# An antibody Fv against a Eubacteriales anti-sigma factor antagonist

The binder covers a largely helical surface of an anti-sigma factor antagonist from Eubacteriales, where hydrophobic side chains lie between a serine-rich stretch and an acidic patch. All structures and outcomes here come from computational prediction, and none has been tested by experiment.

Target: MLDINMKENGKELTVELKGELNVGTSPELEQALKGKLEEVDKLIFDLSGLEYISSAGLRVLLFSHQTVSKNGTMIIRNLTDEVKDIFEVTGFSDAMNIE

Starting Fv: VH: QVQLVQSGAEVKKPGSSVKVSCKASGGTSDVLPVGWVRQAPGQGLEWVGSVILFSGLTNYARKFQGRVTITADKSSNIAYMELTSLRFEDTAVYYCARPEIVLYRKYKKIYYYFLDVWGQGTTVTVSS VL: QSALTQPPSASGSPGQSVTISCTGTYNKNVGKWQASWYQQHAGKVPKLMIFEDNKRPSGVPDRFSGSKSGNTASLTVSGLQAEDEADYYCSSFDIKLSSLVFGGGTKLTVL

A model of the two together, with the target as the first chain:
């Protein structure tokens, strides 16, 4: 289960995720982001409610980073311990701007 | 859609080595981990090992430890599997595949659930 | 090496249902053991049919279903068609071996 809450403020988009981001829920996030990333200067993922992420979830974050980085910046905030650990083990944290 | 494209068939002598490549192509999605599975003629599927492209972290099945080296070039999105000291029983089709992975936090171990994208396979024949 | 036991063969007539079992010799996958199923036609690459015990990838018909009870996972193919004739492999991750483990495969014959 994944809850997605998005807040737009000008060219800043904040995406709050709660629950699990995995192969079953990643399509929901992909659909919610469709058409929204091309216009933003700053994309913020607030992952304070994210309890779980798999490699499928990491790919959506990576795609979002690649898309936004053409014209802006992506930031990941508030990693839980579970998500932080997989970011570190996979080397994903070296590719991302984490606060 | 993402495709995994492997290098061509190899014929090798016993005692030699083979190196198979696996490149993600098509689509825009990166492949974070790459796994390797082999299938001897008329036999089932057998896990060889994996690499995570970003970290270079590897996992080798016990049967192949000491003879297999799996590497990655993250800039080109290519993984390699090298198998040394080849024997006749190493004759097989070698597949690369993309695993879904998670961290099992209690033991700090990578858990490999399933393989959702498969390469076309590379036939390696060990023959004198 | 861990073992996942499958019957070596299964058969059914067109339109019927067939269930293929996959039994682990250990259920000590820490947390939760989860099964996946692969279809492989002769001379072709394997294809993921079921993951996480009972979920289907996009493009896999709903006549393929999976279930699990205790140490036994099951793949059910309903409304059998000729193109379902293939080898079917179950798989699960063995945390102790740090390895993905495959069953020996089941040859499904239609007719």

Binder residues are marked HC (heavy chain) or LC (light chain), and unmarked residues belong to the target. Numbering is sequential along each chain rather than following an antibody scheme. Each step is made on, and compared with, the template, meaning the best design so far.

## 1. HC R105Y

HC R105, in CDR-H3, lies against D81 and E82 and forms a salt bridge with D85. With tyrosine there, predicted binding is much weaker, and the complex cannot be modelled reliably. A bulky, uncharged ring probably suits this acidic patch poorly.

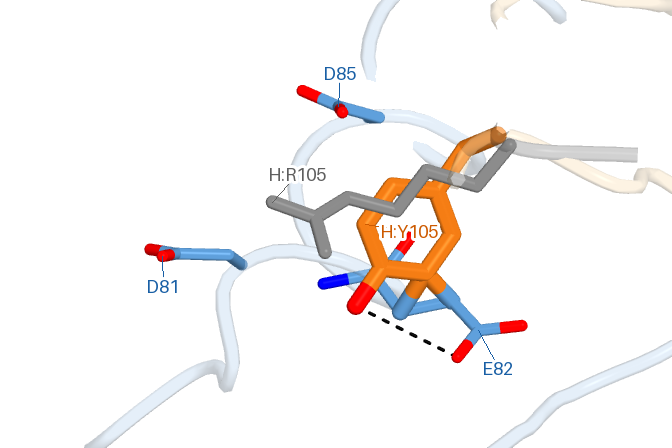
HC R105Y beside D81, E82 and D85, with the old side chain gray, the new one orange and target residues blue. In every panel, a dashed line is a polar contact in that particular model; the text follows the consensus of the predictions, so the two can differ.

## 2. HC F114Y

HC F114 in CDR-H3 rests on V23. Adding a hydroxyl is predicted to impair binding. The tyrosine only grazes V23, while HC E100 loses its salt bridge to R59, HC I101 its backbone hydrogen bond to S55, and HC V102 its contact with S54. Making room for the hydroxyl may shift the loop.

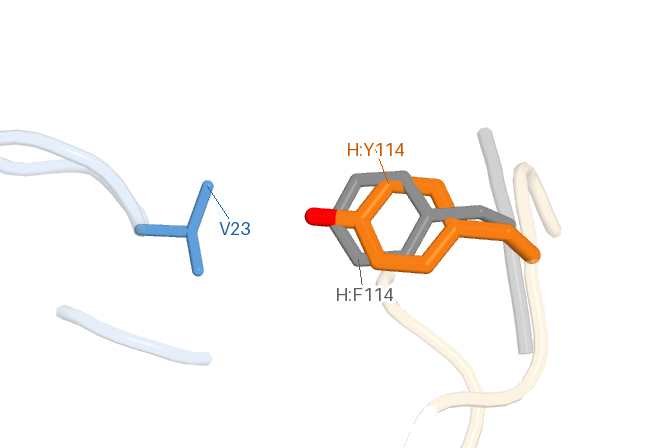
HC F114Y beside V23.

## 3. HC R98Q

At the base of CDR-H3, HC R98 lies against R59 despite their shared positive charge. Neutral glutamine reduces predicted binding sharply and leaves no dependable binding mode. Arginine evidently offers something that outweighs any repulsion, perhaps packing or support for the loop.

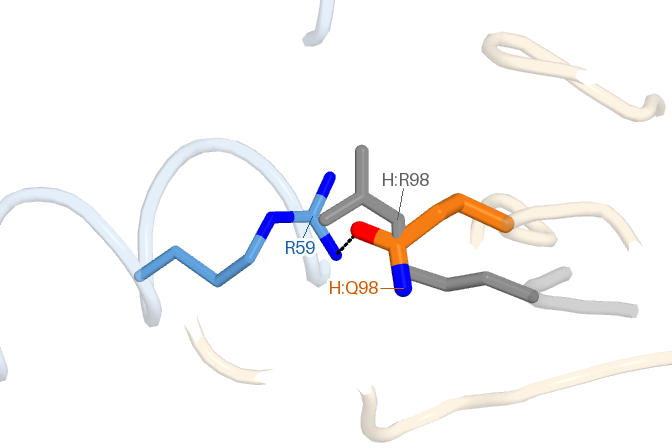
HC R98Q beside R59.

## 4. HC I52L and HC S55V

Both CDR-H2 residues meet T90, HC I52 through packing and HC S55 through a hydrogen bond between backbones. The double variant is predicted to bind far more weakly, and its placement is uncertain. Altered branching at HC 52 or a valine that strains the turn could be responsible, but the effects cannot be separated.

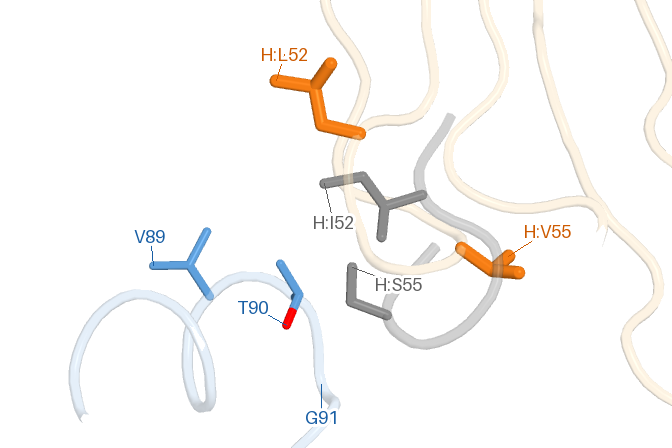
HC I52L and HC S55V laid onto the template's pose, near V89, T90 and G91.

## 5. HC R98N

This replacement puts a short amide in place of the arginine facing R59. Predicted binding is greatly reduced, with no trustworthy model of the complex. Like glutamine, asparagine removes the like charge but probably cannot fill the space arginine occupies.

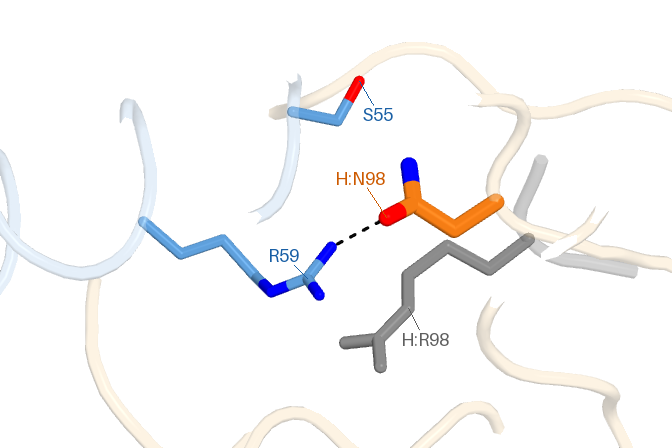
HC R98N near S55 and R59.

## 6. HC L57V and HC R105N

HC L57 in CDR-H2 brushes V89, and HC R105 engages D81, E82 and D85. Shortening both is predicted to impair binding severely. Neither new residue holds a lasting target contact, and packing is also lost between HC L32 and L58, HC I52 and T90, and HC V102 and S54. The interface seems to loosen broadly, though neither replacement can be singled out.

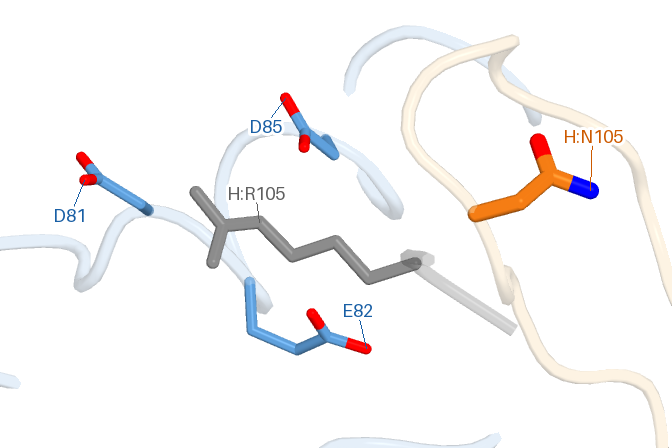
HC R105N near D81, E82 and D85.

## 7. HC T28P

HC T28 in CDR-H1 sits against F63. Proline leaves predicted binding essentially unchanged, so the template keeps threonine. The proline ring makes the same contact, suggesting that a small nonpolar surface is enough here.

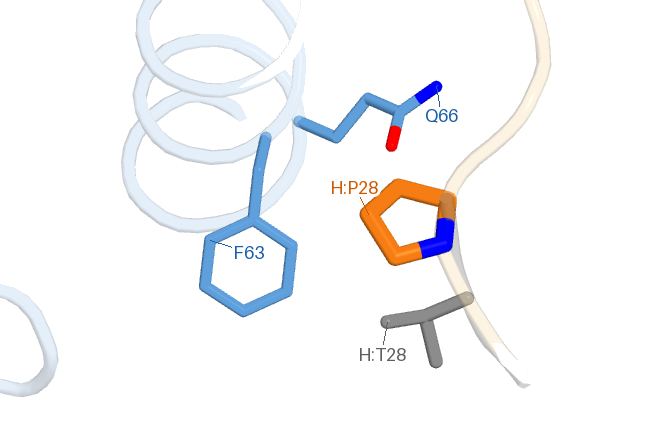
HC T28P near F63 and Q66.

## 8. HC I110F

HC I110 in CDR-H3 leans on V89. Predicted binding is far weaker with phenylalanine, and no reliable arrangement of the complex emerges. Both residues are hydrophobic, so the likely problem is fitting a larger, rigid ring into this space.

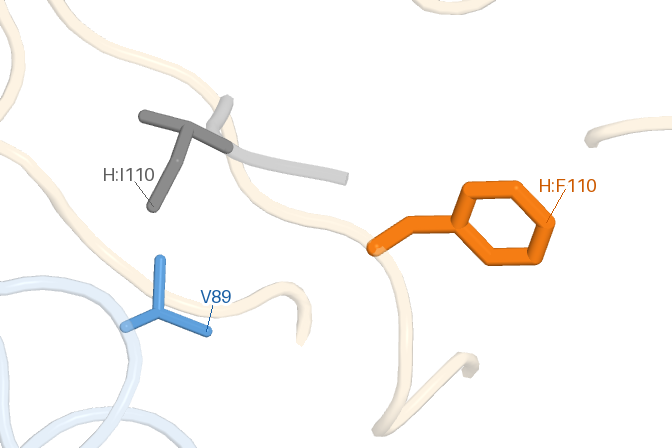
HC I110F laid onto the template's pose, beside V89.

## 9. HC F54L

HC F54 in CDR-H2 reaches L62, G91, F92 and A95. Leucine improves predicted binding, and this variant becomes the template. It keeps the contacts with G91 and F92 while giving up L62 and A95. Lost contacts do not explain a gain, but a smaller, more flexible side chain may seat more easily.

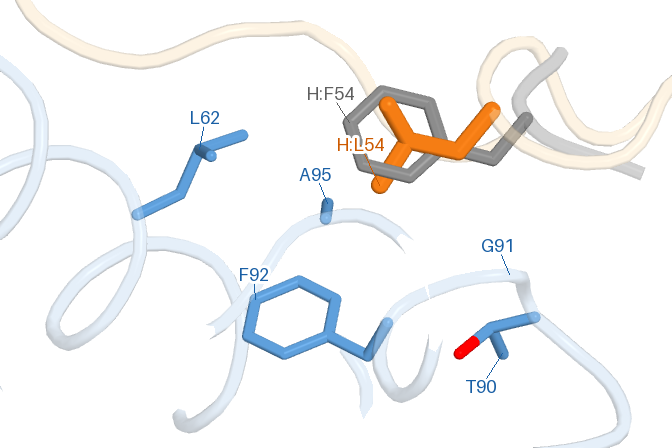
HC F54L among L62, T90, G91, F92 and A95.

## 10. HC L103Y

In the current template, HC L103 of CDR-H3 lies across D85, I86 and V89. The tyrosine variant is predicted to bind more tightly and is carried forward. It touches the same residues, although the salt bridges from HC E100 to R59 and from HC R105 to E82 disappear. Tyrosine plausibly suits this mixed surface, with a broad ring for the aliphatic side chains and a hydroxyl that tolerates polar surroundings.

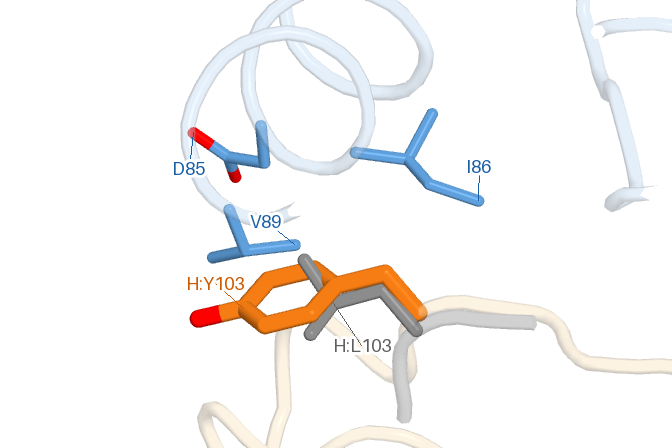
HC L103Y beside D85, I86 and V89.

## 11. HC R98K

Lysine preserves the positive charge of HC R98, which still presses against R59. Predicted binding is much reduced. The lysine also contacts R59, while HC D30 gains a contact with L62 and HC L32 loses one with F92. Given the glutamine and asparagine results, the position seems to need arginine's flat guanidinium group, perhaps to stack on R59 or brace the loop.

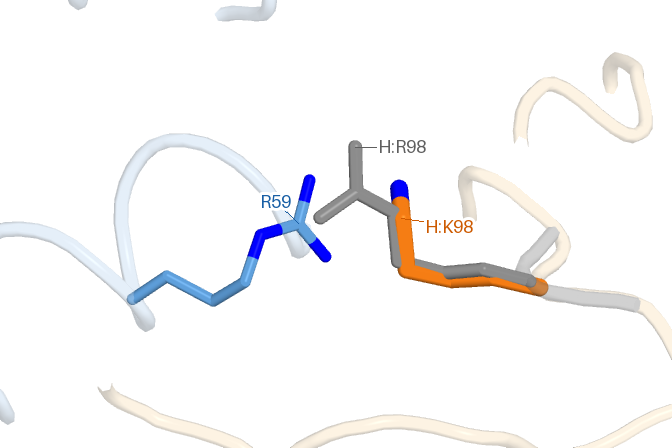
HC R98K beside R59.

## 12. HC E100K

HC E100 in CDR-H3 hydrogen bonds to S54, S55 and the backbone of A56, and also rests against A56. Reversing its charge is predicted to weaken binding drastically, and the variant cannot be placed with confidence. Hydroxyls and backbone amides at the start of a helix make a natural site for a carboxylate. Lysine cannot accept their hydrogen bonds and would bring more positive charge near R59.

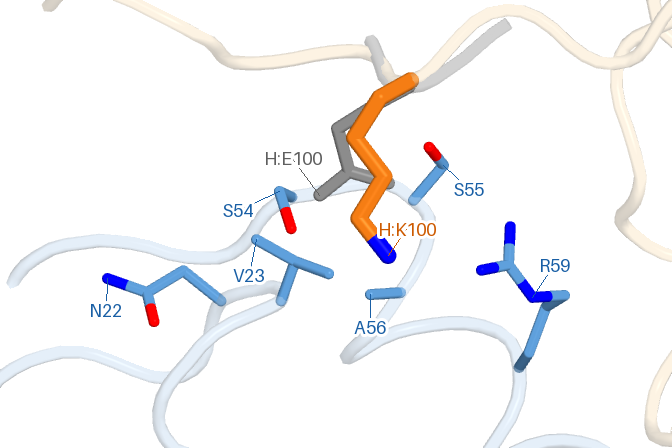
HC E100K laid onto the template's pose, near N22, V23, S54, S55, A56 and R59.

## 13. HC I101A and HC Y103F

In CDR-H3, HC I101 lies against S55 and hydrogen bonds to it through the backbone, while HC Y103 covers D85, I86 and V89. Together the replacements make predicted binding far weaker.

Alanine keeps the hydrogen bonds but loses the packing. The phenylalanine leaves D85 and V89, touching S54, I86 and T90 and making a backbone hydrogen bond to Y52. HC E100 regains its salt bridge with R59, but packing is lost between it and A56, HC L32 and F92, and HC V102 and S54. The loop appears to rearrange, and either replacement could be the cause.

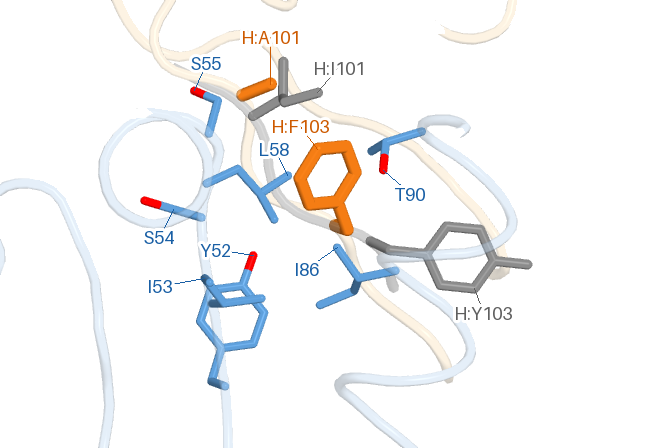
HC I101A and HC Y103F near Y52, I53, S54, S55, L58, I86 and T90.

## 14. HC L32I and HC V102T

HC L32 in CDR-H1 contacts S55, L58 and F92, and HC V102 in CDR-H3 contacts Y52 and S54. Predicted binding is stronger with the pair, and both enter the template.

Isoleucine keeps leucine's partners and adds R59 and T90. Threonine stays on Y52 and trades packing against S54 for a hydrogen bond to the I53 backbone. The salt bridge from HC E100 to R59 returns, while HC P33 and HC I101 lose their packing against S55. Fuller packing and a satisfied backbone group could both help, but the credit cannot be divided.

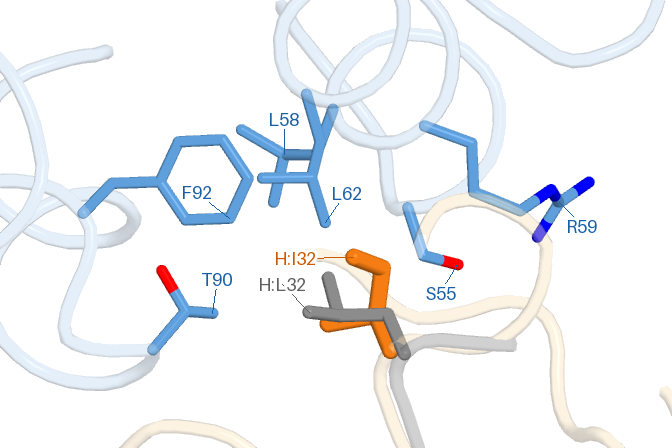
HC L32I among S55, L58, R59, L62, T90 and F92.

## 15. HC R105S

HC R105 now lies along D81, E82 and D85, salt-bridged to D85. With serine, predicted binding is about the same, and arginine stays in the template. The serine hydrogen bonds to E82 and D85, while HC I110 slips off V89. A small donor can apparently stand in for the salt bridge on this template, so charge loss alone may not explain steps 1 and 6, which used the starting design.

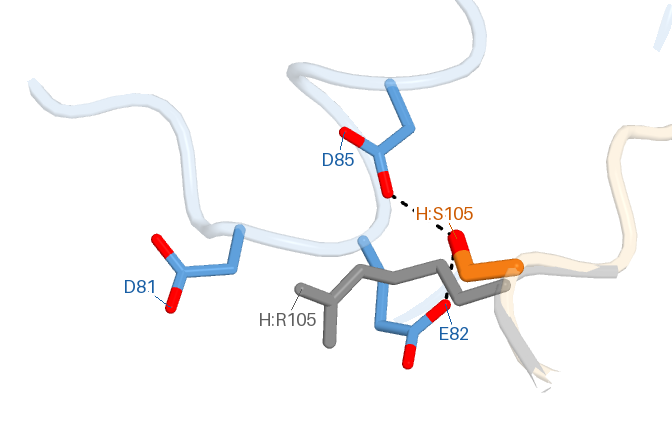
HC R105S beside D81, E82 and D85.

## 16. HC T28N

In this template, HC T28 hydrogen bonds to Q66. Asparagine makes no appreciable difference to predicted binding and is not adopted. It only skims Q66, which suggests, as proline did, that this peripheral position depends little on any particular interaction.

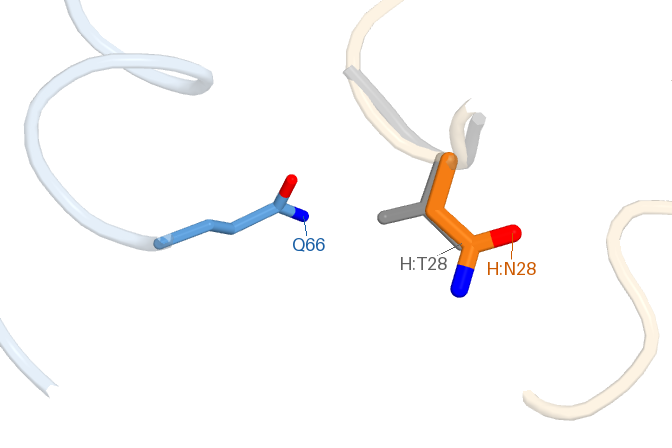
HC T28N beside Q66.

## 17. HC V34F and HC L53R

Neither HC V34 in CDR-H1 nor HC L53 in CDR-H2 makes persistent contact with the target. Predicted binding is effectively unchanged by the pair, and the template stands. The phenylalanine stays clear of the target, the arginine just reaches L62, and HC I32 loses contact with S55. Both positions probably lie too far from the surface to contribute much.

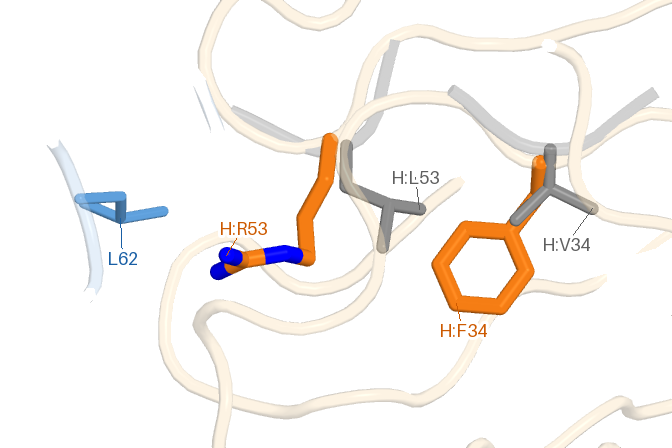
HC V34F and HC L53R, with L62 shown.

## 18. HC D30N

HC D30 in CDR-H1 makes only glancing contact with R59. Removing its charge is predicted to leave binding much as it is, so aspartate is retained. Asparagine's contact is equally faint, and HC R105 loses its packing against D85. Any attraction between the aspartate and R59 seems to matter little.

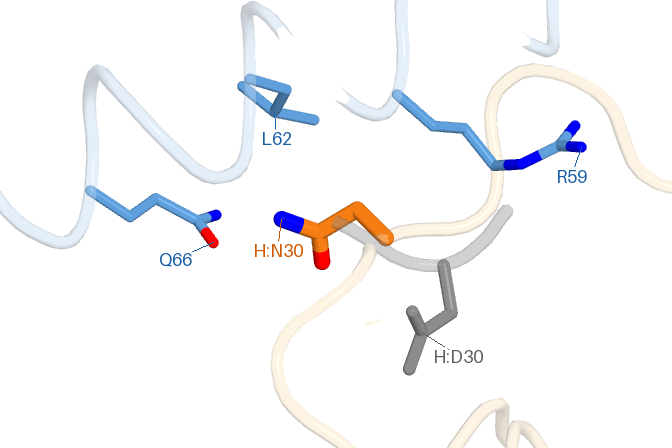
HC D30N near R59, L62 and Q66.

## The resulting design

The best design comes from step 14 and carries HC L32I, HC F54L, HC V102T and HC L103Y. Its predicted binding is far stronger than that of the starting Fv, and its interface is modelled with confidence.

Final Fv: VH: QVQLVQSGAEVKKPGSSVKVSCKASGGTSDVIPVGWVRQAPGQGLEWVGSVILLSGLTNYARKFQGRVTITADKSSNIAYMELTSLRFEDTAVYYCARPEITYYRKYKKIYYYFLDVWGQGTTVTVSS VL: QSALTQPPSASGSPGQSVTISCTGTYNKNVGKWQASWYQQHAGKVPKLMIFEDNKRPSGVPDRFSGSKSGNTASLTVSGLQAEDEADYYCSSFDIKLSSLVFGGGTKLTVL

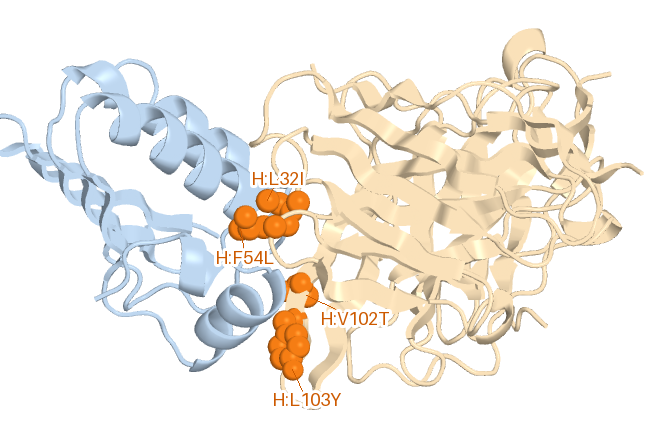
The final complex, with the target pale blue, the binder pale orange and side chains that differ from the start as orange spheres.

## What this target wants from a binder

The predictions favor an interface led by CDR-H3. At its centre they call for a carboxylate at HC 100 to accept hydrogen bonds from S54, S55 and A56, and for arginine at HC 98 against R59. HC I101 adds backbone bonds to S55. HC T102 bonds to the I53 backbone and HC I32 spans L58, T90 and F92, though their benefit is predicted only as a pair.

Around this centre, the preferred side chains are leucine at HC 54 against F92, tyrosine at HC 103 across D85, I86 and V89, isoleucine at HC 110 on V89, and phenylalanine at HC 114 on V23. HC Y113 and LC F51 also make contact but are untested. The acidic patch accepts arginine or, on the final template, serine at HC 105, and HC 28, 30, 34 and 53 tolerate the replacements tried.

The predictions argue against a positive charge at HC 100, against glutamine, asparagine or lysine at HC 98, against aromatic rings at HC 105 or 110, and against a hydroxyl at HC 114. The pairs HC I52L with HC S55V, HC L57V with HC R105N, and HC I101A with HC Y103F are also best avoided. Throughout, side-chain shape appears to be a better guide than the pairing of opposite charges alone.